Interviewer: How does a small helical binder grip a surface where greasy side chains lie among lysines and arginines? The target is a Roadblock/LAMTOR2 domain-containing protein from an unclassified Bathyarchaeota archaeon.

Target sequence: MSREERVLEALKESEDGLTIQEVIRKTGISKTAAIKYLATFKMAGKADFVESGPTRLWRLVTHKRVKKPSGKGGILKSLLRELTERADLTGSAIVKGEGVVLAAVLPKNMDYDKLETLASSLMRAGVRSIELAGMERFEEITVKGSKGRILALNEDGTFLIAFCKPDTMLGSVKLEMEELSKRIREALDSE

Starting binder, 65 residues: SAEETLDEIIFFLFMQFIKAARQGRALGPEDIRRERERTKRVLGVDVSFEEVKKIFEEVRREFNQ

Modelled complex:
Amino acid sequence: MSREERVLEALKESEDGLTIQEVIRKTGISKTAAIKYLATFKMAGKADFVESGPTRLWRLVTHKRVKKPSGKGGILKSLLRELTERADLTGSAIVKGEGVVLAAVLPKNMDYDKLETLASSLMRAGVRSIELAGMERFEEITVKGSKGRILALNEDGTFLIAFCKPDTMLGSVKLEMEELSKRIREALDSE
Amino acid sequence: SAEETLDEIIFFLFMQFIKAARQGRALGPEDIRRERERTKRVLGVDVSFEEVKKIFEEVRREFNQ
């Protein structure tokens, strides 16, 4: 079992969270390595800490309790803010397959009308290209420009769009978007 | 405490190395100076440049494993 997996397993076994010293004790790894994996998990949204007096208790992120404004639009907006922060995006959006924007964190110099046009254009290009190629179902599209990248995933008729910086590592962004898609589905199905 | 200050510096430096790697940027002496200023501003502790550099090099070694 890798050092990373040992830290993850120790956090899974804890009900109330662990201090750094408890992680070291349970895993047998150095303090510096323990802090490395905890920081890595935090930057990936897999773990976080809570303050308990002077002490930080680290625990896995299971389901964040979102302080919701009224309606599902607030839930979706909160999820997009989280994605945008964790993946260091310039913006993000959730769009129904026909180009209807359900929620967005607008990039600089973009308004709602431009976003709808952009989303519709990406969907149409992706669907038509896959149709002509005989590949059945459009799943994702990436567009790279000199000052940024756009990544859109088609999650069963719902498009999750990320506006990325030009040198962004798309693998990590895709992982964050896939996790977010699960949470979006849960939010839409729960009511 | 001094131990909690050390842990905080180590934690923040790992966050900076992770961010830099995502951006394709390398950290260097300016980032050591910036962390020293952050530690003074946020934690109220004036840790010397040489002490922060020592921590930075340890974090770099672990990060590159």
């Amino acid at each position: 079992m890798s050092r990373e997996e040992r830290v993850l397993e120790a956090l899974k076994e804890s009900e109330d969270g662990l201090t750094i010293q408890e992680v070291i004790r349970k895993t047998g790894i150095s303090k510096t390595a323990a802090i490395k994996y905890l920081a890595t998990f935090k930057m990936a949204g897999k773990a976080d800490f809570v303050e308990s007096g002077p002490t930080r208790l680290w625990r896995l992120v299971t389901h964040k309790r979102v302080k919701k404004p009224s309606g599902k639009g607030g839930i979706l907006k909160s999820l997009l803010r989280e994605l945008t922060e964790r993946a260091d995006l310039t913006g993000s959006a959730i769009v129904k397959g026909e180009g209807v924007v359900l929620a967005a964190v607008l990039p600089k110099n973009m308004d709602y009308d431009k976003l709808e046009t952009l989303a519709s254009s990406l969907m149409r290009a992706g669907v038509r290209s896959i149709e002509l190629a005989g590949m059945e179902r459009f799943e994702e599209i990436t567009v790279k420009g000199s000052k940024g990248r756009i990544l859109a995933l088609n999650e069963d008729g719902t498009f999750l769009i990320a506006f990325c910086k030009p040198d962004t590592m798309l693998g990590s962004v895709k992982l964050e978007m896939e996790e977010l898609s699960k949470r979006i589905r849960e939010a839409l199905d729960s009511e | 405490s001094a131990e909690e200050t050390l842990d905080e510096i180590i934690f923040f430096l790992f966050m900076q190395f992770i961010k830099a790697a995502r951006q394709g940027r390398a950290l260097g002496p300016e980032d050591i100076r910036r962390e020293r200023e952050r530690t003074k501003r946020v934690l109220g502790v004036d840790v010397s440049f040489e002490e922060v550099k020592k921590i930075f090099e340890e974090v770099r070694r672990e990060f590159n494993q």

Designer: It has to cover the nonpolar patch while accommodating the charges. At the start, its first helix lies across the target's I35, A39 and M43, and its third reaches the target's R3, T32 and K36. All structures and binding effects here are computed, not measured.

Interviewer: How would binding shift if the binder took on M15E/E35L/V52M?

Designer: It would probably strengthen, so this variant becomes the parent. E15 rests against the target's M43, as methionine did, and the binder's positions 35 and 52 stay out of the interface. The binder repositions, but the contacts don't explain the gain.

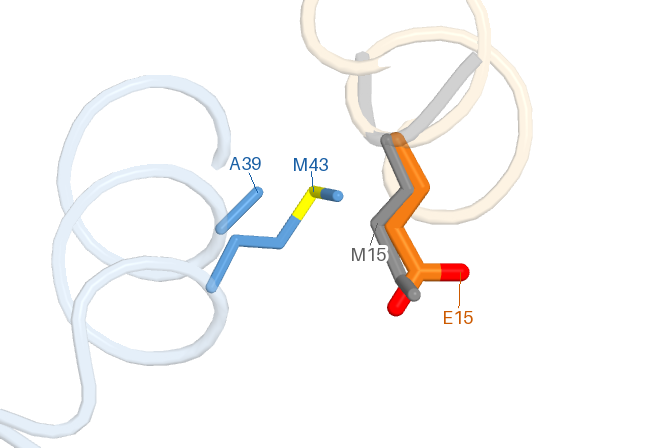
M15E near the target's A39 and M43, with the old side chain gray, the new one orange and target residues blue. Throughout, dashed lines are the polar contacts of just the one model drawn; the text counts only contacts that most of the models share.

Interviewer: Imagine adding D7N/F11L. How would affinity compare?

Designer: Predicted affinity is higher, and both mutations are kept. N7 trades a salt bridge with the target's K31 for a hydrogen bond, while L11 covers the target's I35, A39 and W58, as phenylalanine did. The binder resettles and its E15 gains a salt bridge to the target's K42. Perhaps the smaller leucine allows that fit, but neither mutation is isolated.

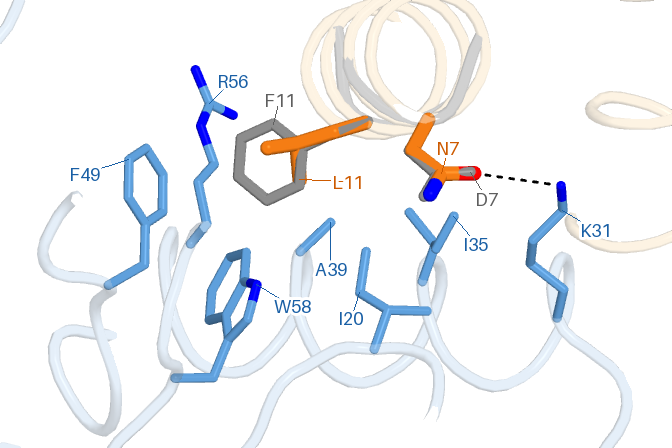
D7N/F11L with the target's I20, K31, I35, A39 and W58, the old binder laid onto the new pose.

Interviewer: How does E8L/K19Y/E58P/Q65I compare with that parent?

Designer: It probably underperforms badly, with no reliable placement on the target. The parent's E8 pairs with the target's R56, and its E58 hydrogen-bonds to the target's T32. Both side chains are gone, and proline may also disrupt the third helix.

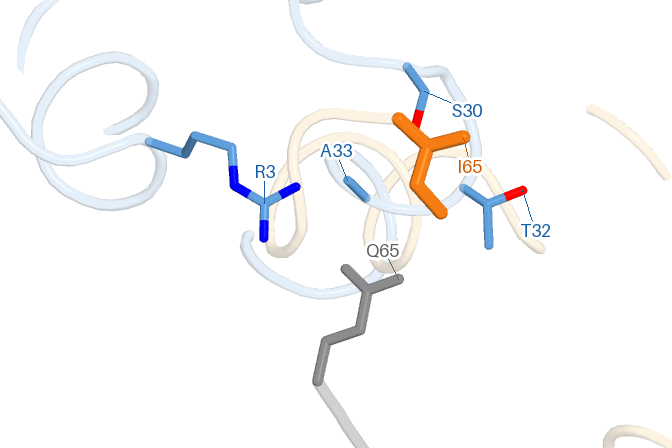
Q65I near the target's R3, T32 and A33, the variant laid onto the parent's pose.

Interviewer: Is binding predicted to drop with F14Y/R22M/E62N/Q65E?

Designer: Yes, steeply. Y14 keeps its neighbors and even adds a hydrogen bond to the backbone of the target's T32. But M22 loses arginine's hold on the target's M43, and neutral N62 gives up salt bridges to the target's R3 and K36. Those losses are the likelier cause.

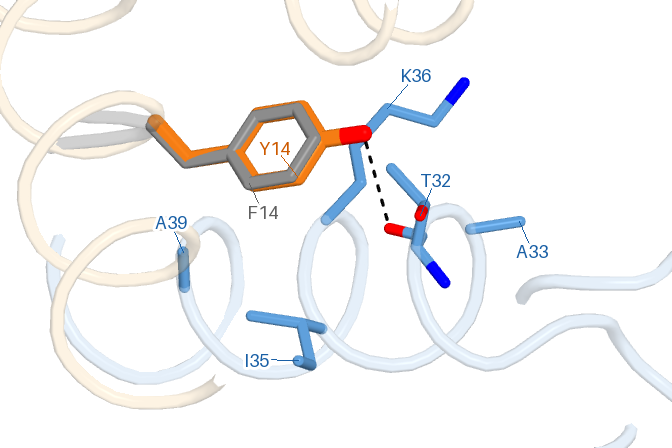
F14Y beside the target's T32, I35 and K36.

Interviewer: Does the binder hold on any differently with E4K/E15K/I18L/E62D?

Designer: Yes, it is predicted to lose much of its hold, and no convincing complex emerges. K15 would put a positive charge beside the target's K42, and the shorter D62 might not span the target's R3 and K36. L18 also reshapes a nonpolar contact, so the blame can't be assigned.

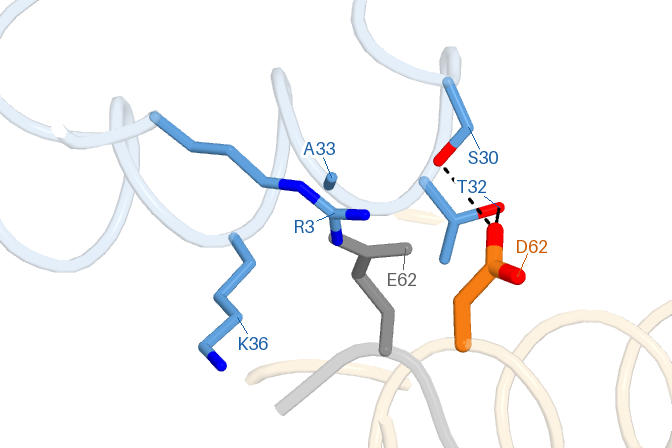
E62D near the target's R3, T32, A33 and K36.

Interviewer: What would E8Q/R38Y do to binding?

Designer: It would probably not shift, so the parent stays. Q8 still leans on the target's R56 without the salt bridge, suggesting that this charge pair is worth little. The binder's position 38 is outside the interface either way.

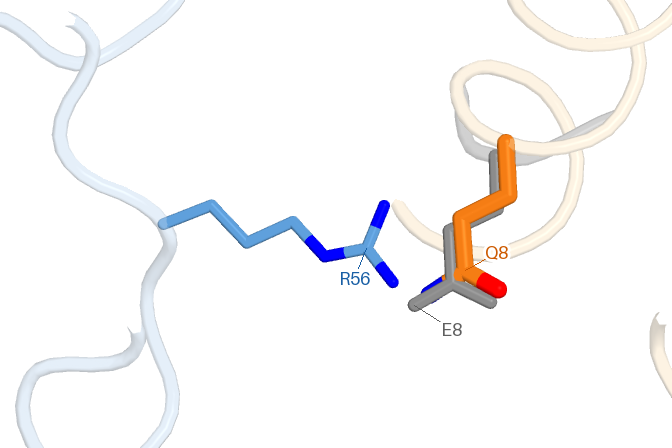
E8Q beside the target's R56.

Interviewer: Picture the parent with F14S/I18R/Q23R/R38Y. Where would its affinity stand?

Designer: Far lower, by prediction, and the binding mode is uncertain. The parent's F14 covers the target's T32, I35 and K36, and its I18 covers A39, T40 and M43. A tiny polar serine and a charged arginine seem poor substitutes on that largely nonpolar stretch.

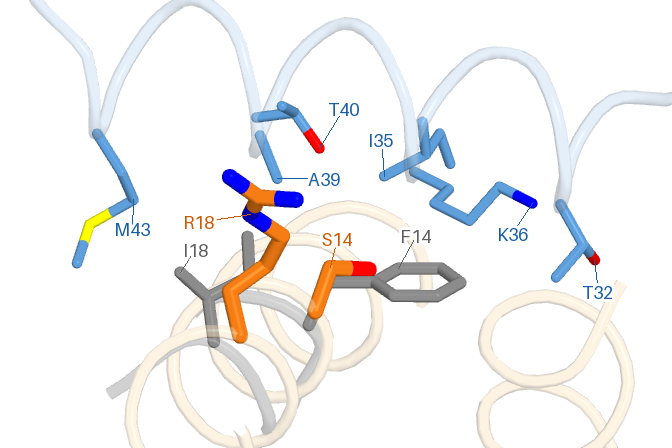
F14S/I18R with the target's I35, K36, A39 and M43, the variant laid onto the parent's pose.

Interviewer: How do you rate R33P/S48P/E57M?

Designer: It probably matches the parent and isn't kept. The binder moves, but none of these positions has a lasting contact with the target before or after, which may be why they tolerate change.

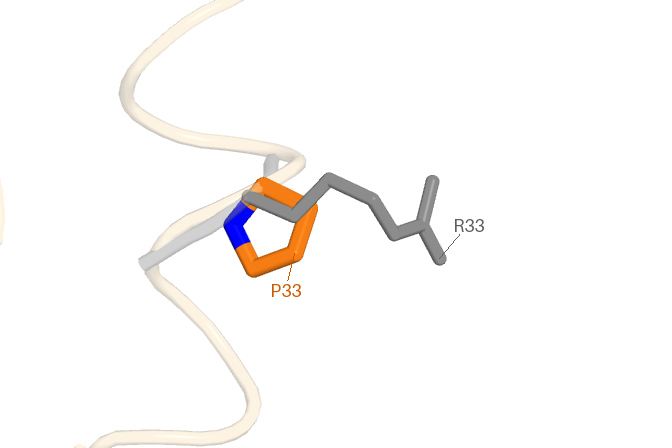
R33P, with the old binder laid onto the new pose and no target residue close enough to draw.

Interviewer: Assume F14L/K19M. Does predicted binding fall?

Designer: Yes, it falls. M19 picks up a contact with the target's M43, but L14 reaches only the target's I35 and K36, losing T32. Leucine is hydrophobic too, so the breadth of the ring may matter here.

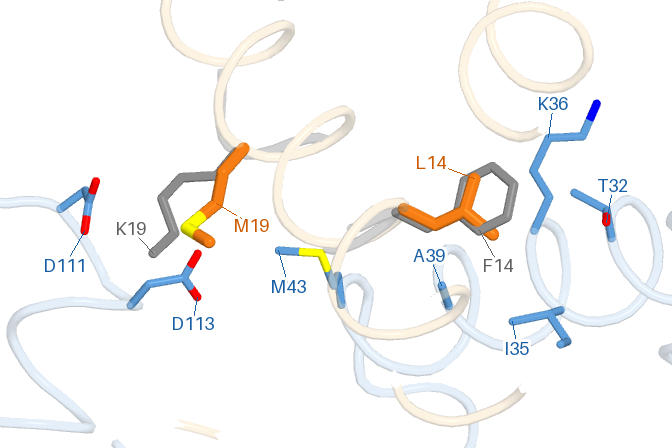
F14L/K19M with the target's T32, I35, K36 and M43.

Interviewer: Swap in E4W/F14N/R38S. Does the grip change?

Designer: Yes, it is expected to loosen. N14 keeps only the target's K36, letting go of T32 and I35. W4 finds no stable partner, and the binder's E8 slips off the target's R56. Lost nonpolar coverage is again a plausible reason.

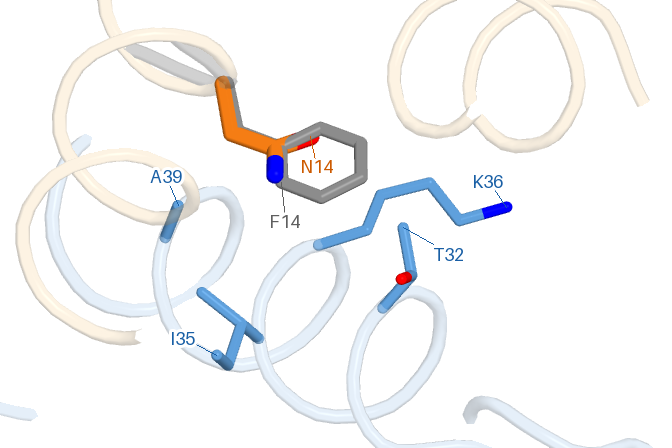
F14N with the target's T32, I35 and K36, the old binder laid onto the new pose.

Interviewer: How would binding respond to E8S/I10L/E30Q/F63W?

Designer: It would probably strengthen, making this the new parent. S8 gives up the salt bridge and only grazes the target's R56. L10 stays on the target's I35, Q30 is outside the interface, and W63 brushes the target's K36 and E98. Those local changes explain little. In the adjusted complex, however, the binder's R22 also reaches the target's G97, M123 and G157, and its A26 meets the target's E131. That wider footprint may account for the gain.

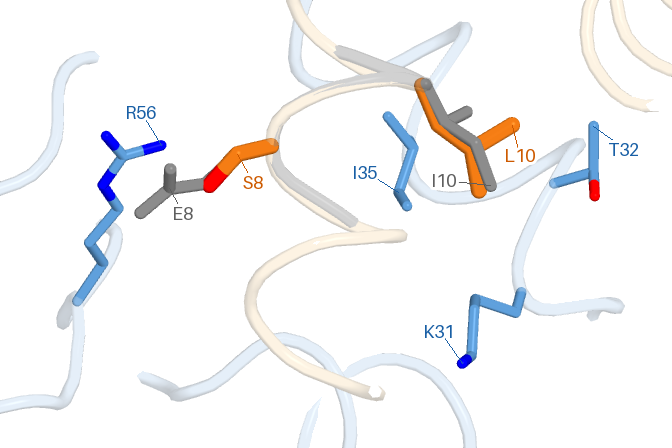
E8S/I10L with the target's K31, I35 and R56, the old binder laid onto the new pose.

Interviewer: Consider S8E/R22L/A26Y on this parent. How would affinity compare?

Designer: Predicted affinity is lower, even though E8 restores the salt bridge to the target's R56. L22 loses all of arginine's contacts, including the hydrogen bond to the backbone of the target's M43, which a leucine side chain cannot make. Y26 also leaves the target's E131.

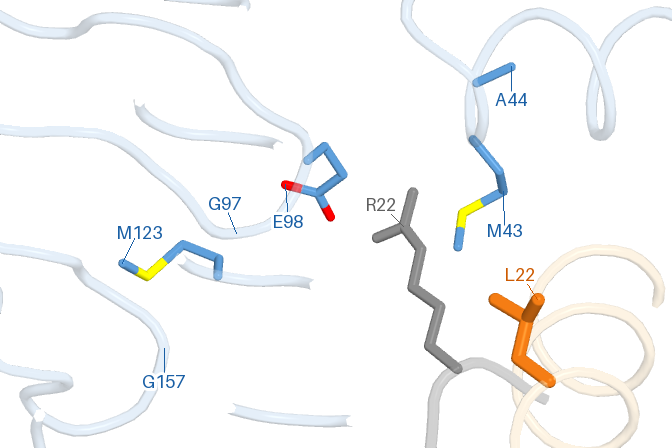
R22L near the target's M43, G97, M123 and G157.

Interviewer: How does N7R/I18S measure up?

Designer: It probably falls far short of the parent. R7 loses the target's I20 and the hydrogen bond to K31, whose charge may repel it. S18 retains only the target's M43, uncovering A39 and T40. As the binder shifts, its Q65 gains a hydrogen bond to the target's R3, apparently too little to compensate.

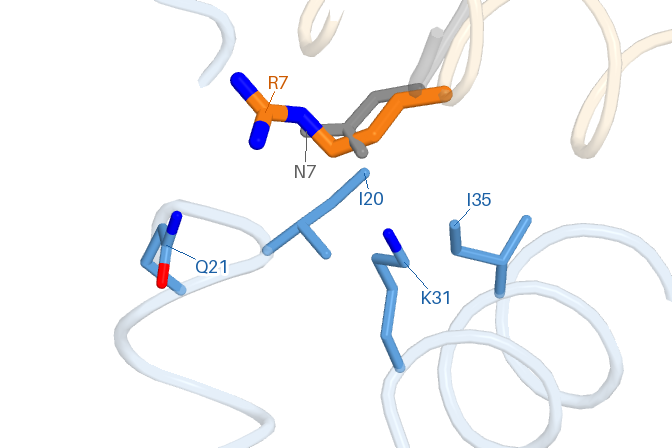
N7R near the target's I20, K31 and I35.

Interviewer: Would E4I/F14M/R22V lower predicted binding?

Designer: Yes, sharply. I4 gains a contact with the target's P54, but M14 misses the target's T32, as leucine did, and V22 comes away from the target. The binder's N7 also slides off the target's I35. Keeping position 14 greasy doesn't rescue this combination.

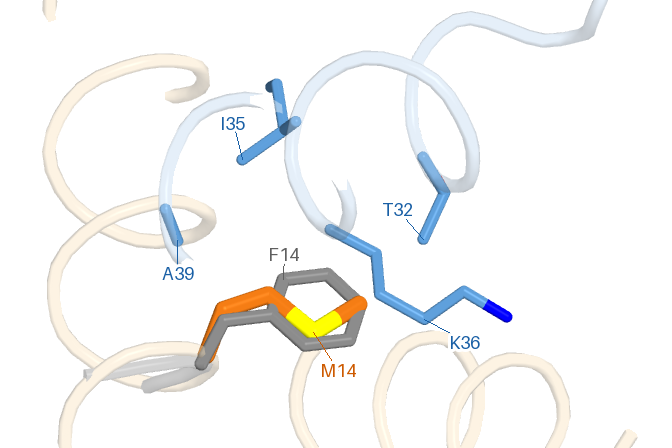
F14M beside the target's T32, I35 and K36.

Interviewer: And with F14E/E15Y/R22S, does the binder hold on differently?

Designer: Yes, its predicted hold is far weaker, with no dependable docked arrangement. E14 would place a charge against the target's I35, Y15 cannot form the salt bridge to the target's K42, and S22 likely lacks arginine's reach.

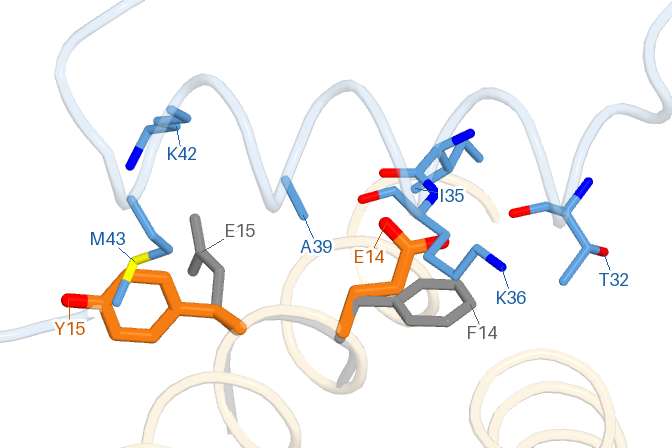
F14E/E15Y with the target's I35, K36, K42 and M43, the variant laid onto the parent's pose.

Interviewer: Which design comes out best overall?

Designer: The one carrying D7N/E8S/I10L/F11L/M15E/E30Q/E35L/V52M/F63W. Its predicted binding is far better than the starting binder's, and the interface is modelled with confidence.

Its sequence: SAEETLNSILLFLFEQFIKAARQGRALGPQDIRRLRERTKRVLGVDVSFEEMKKIFEEVRREWNQ

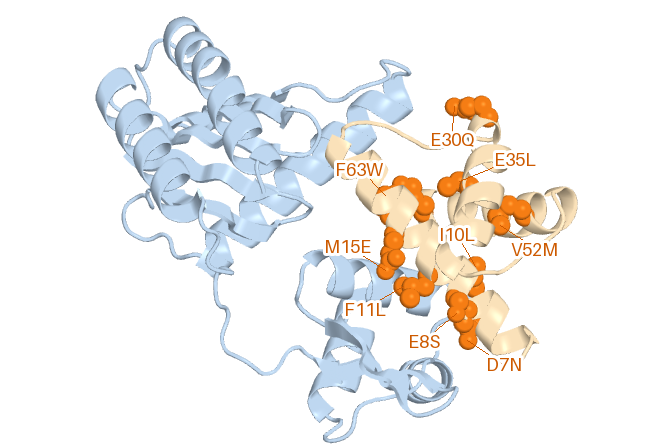
The whole final complex, with the target pale blue, the binder pale orange and side chains that differ from the start as orange spheres.

Interviewer: So what does this target want from a binder?

Designer: The predictions favor a nonpolar stripe, the binder's L10, L11, F14 and I18, along the target's helix from T32 to M43. Around it they favor the binder's E3 and N7 at the target's K31, E15 at K42, E58 at T32, and E62 between R3 and K36. The binder's R22 offers reach and a hydrogen bond to the target's M43 backbone, while an acid at binder position 8 seems dispensable.

They argue against small or charged residues at binder positions 14 and 18, and against positive charges facing the target's lysines. Every variant replacing the binder's F14, I18, R22 or E62 is predicted to bind less well, but each carries other mutations too, so their individual importance remains an inference.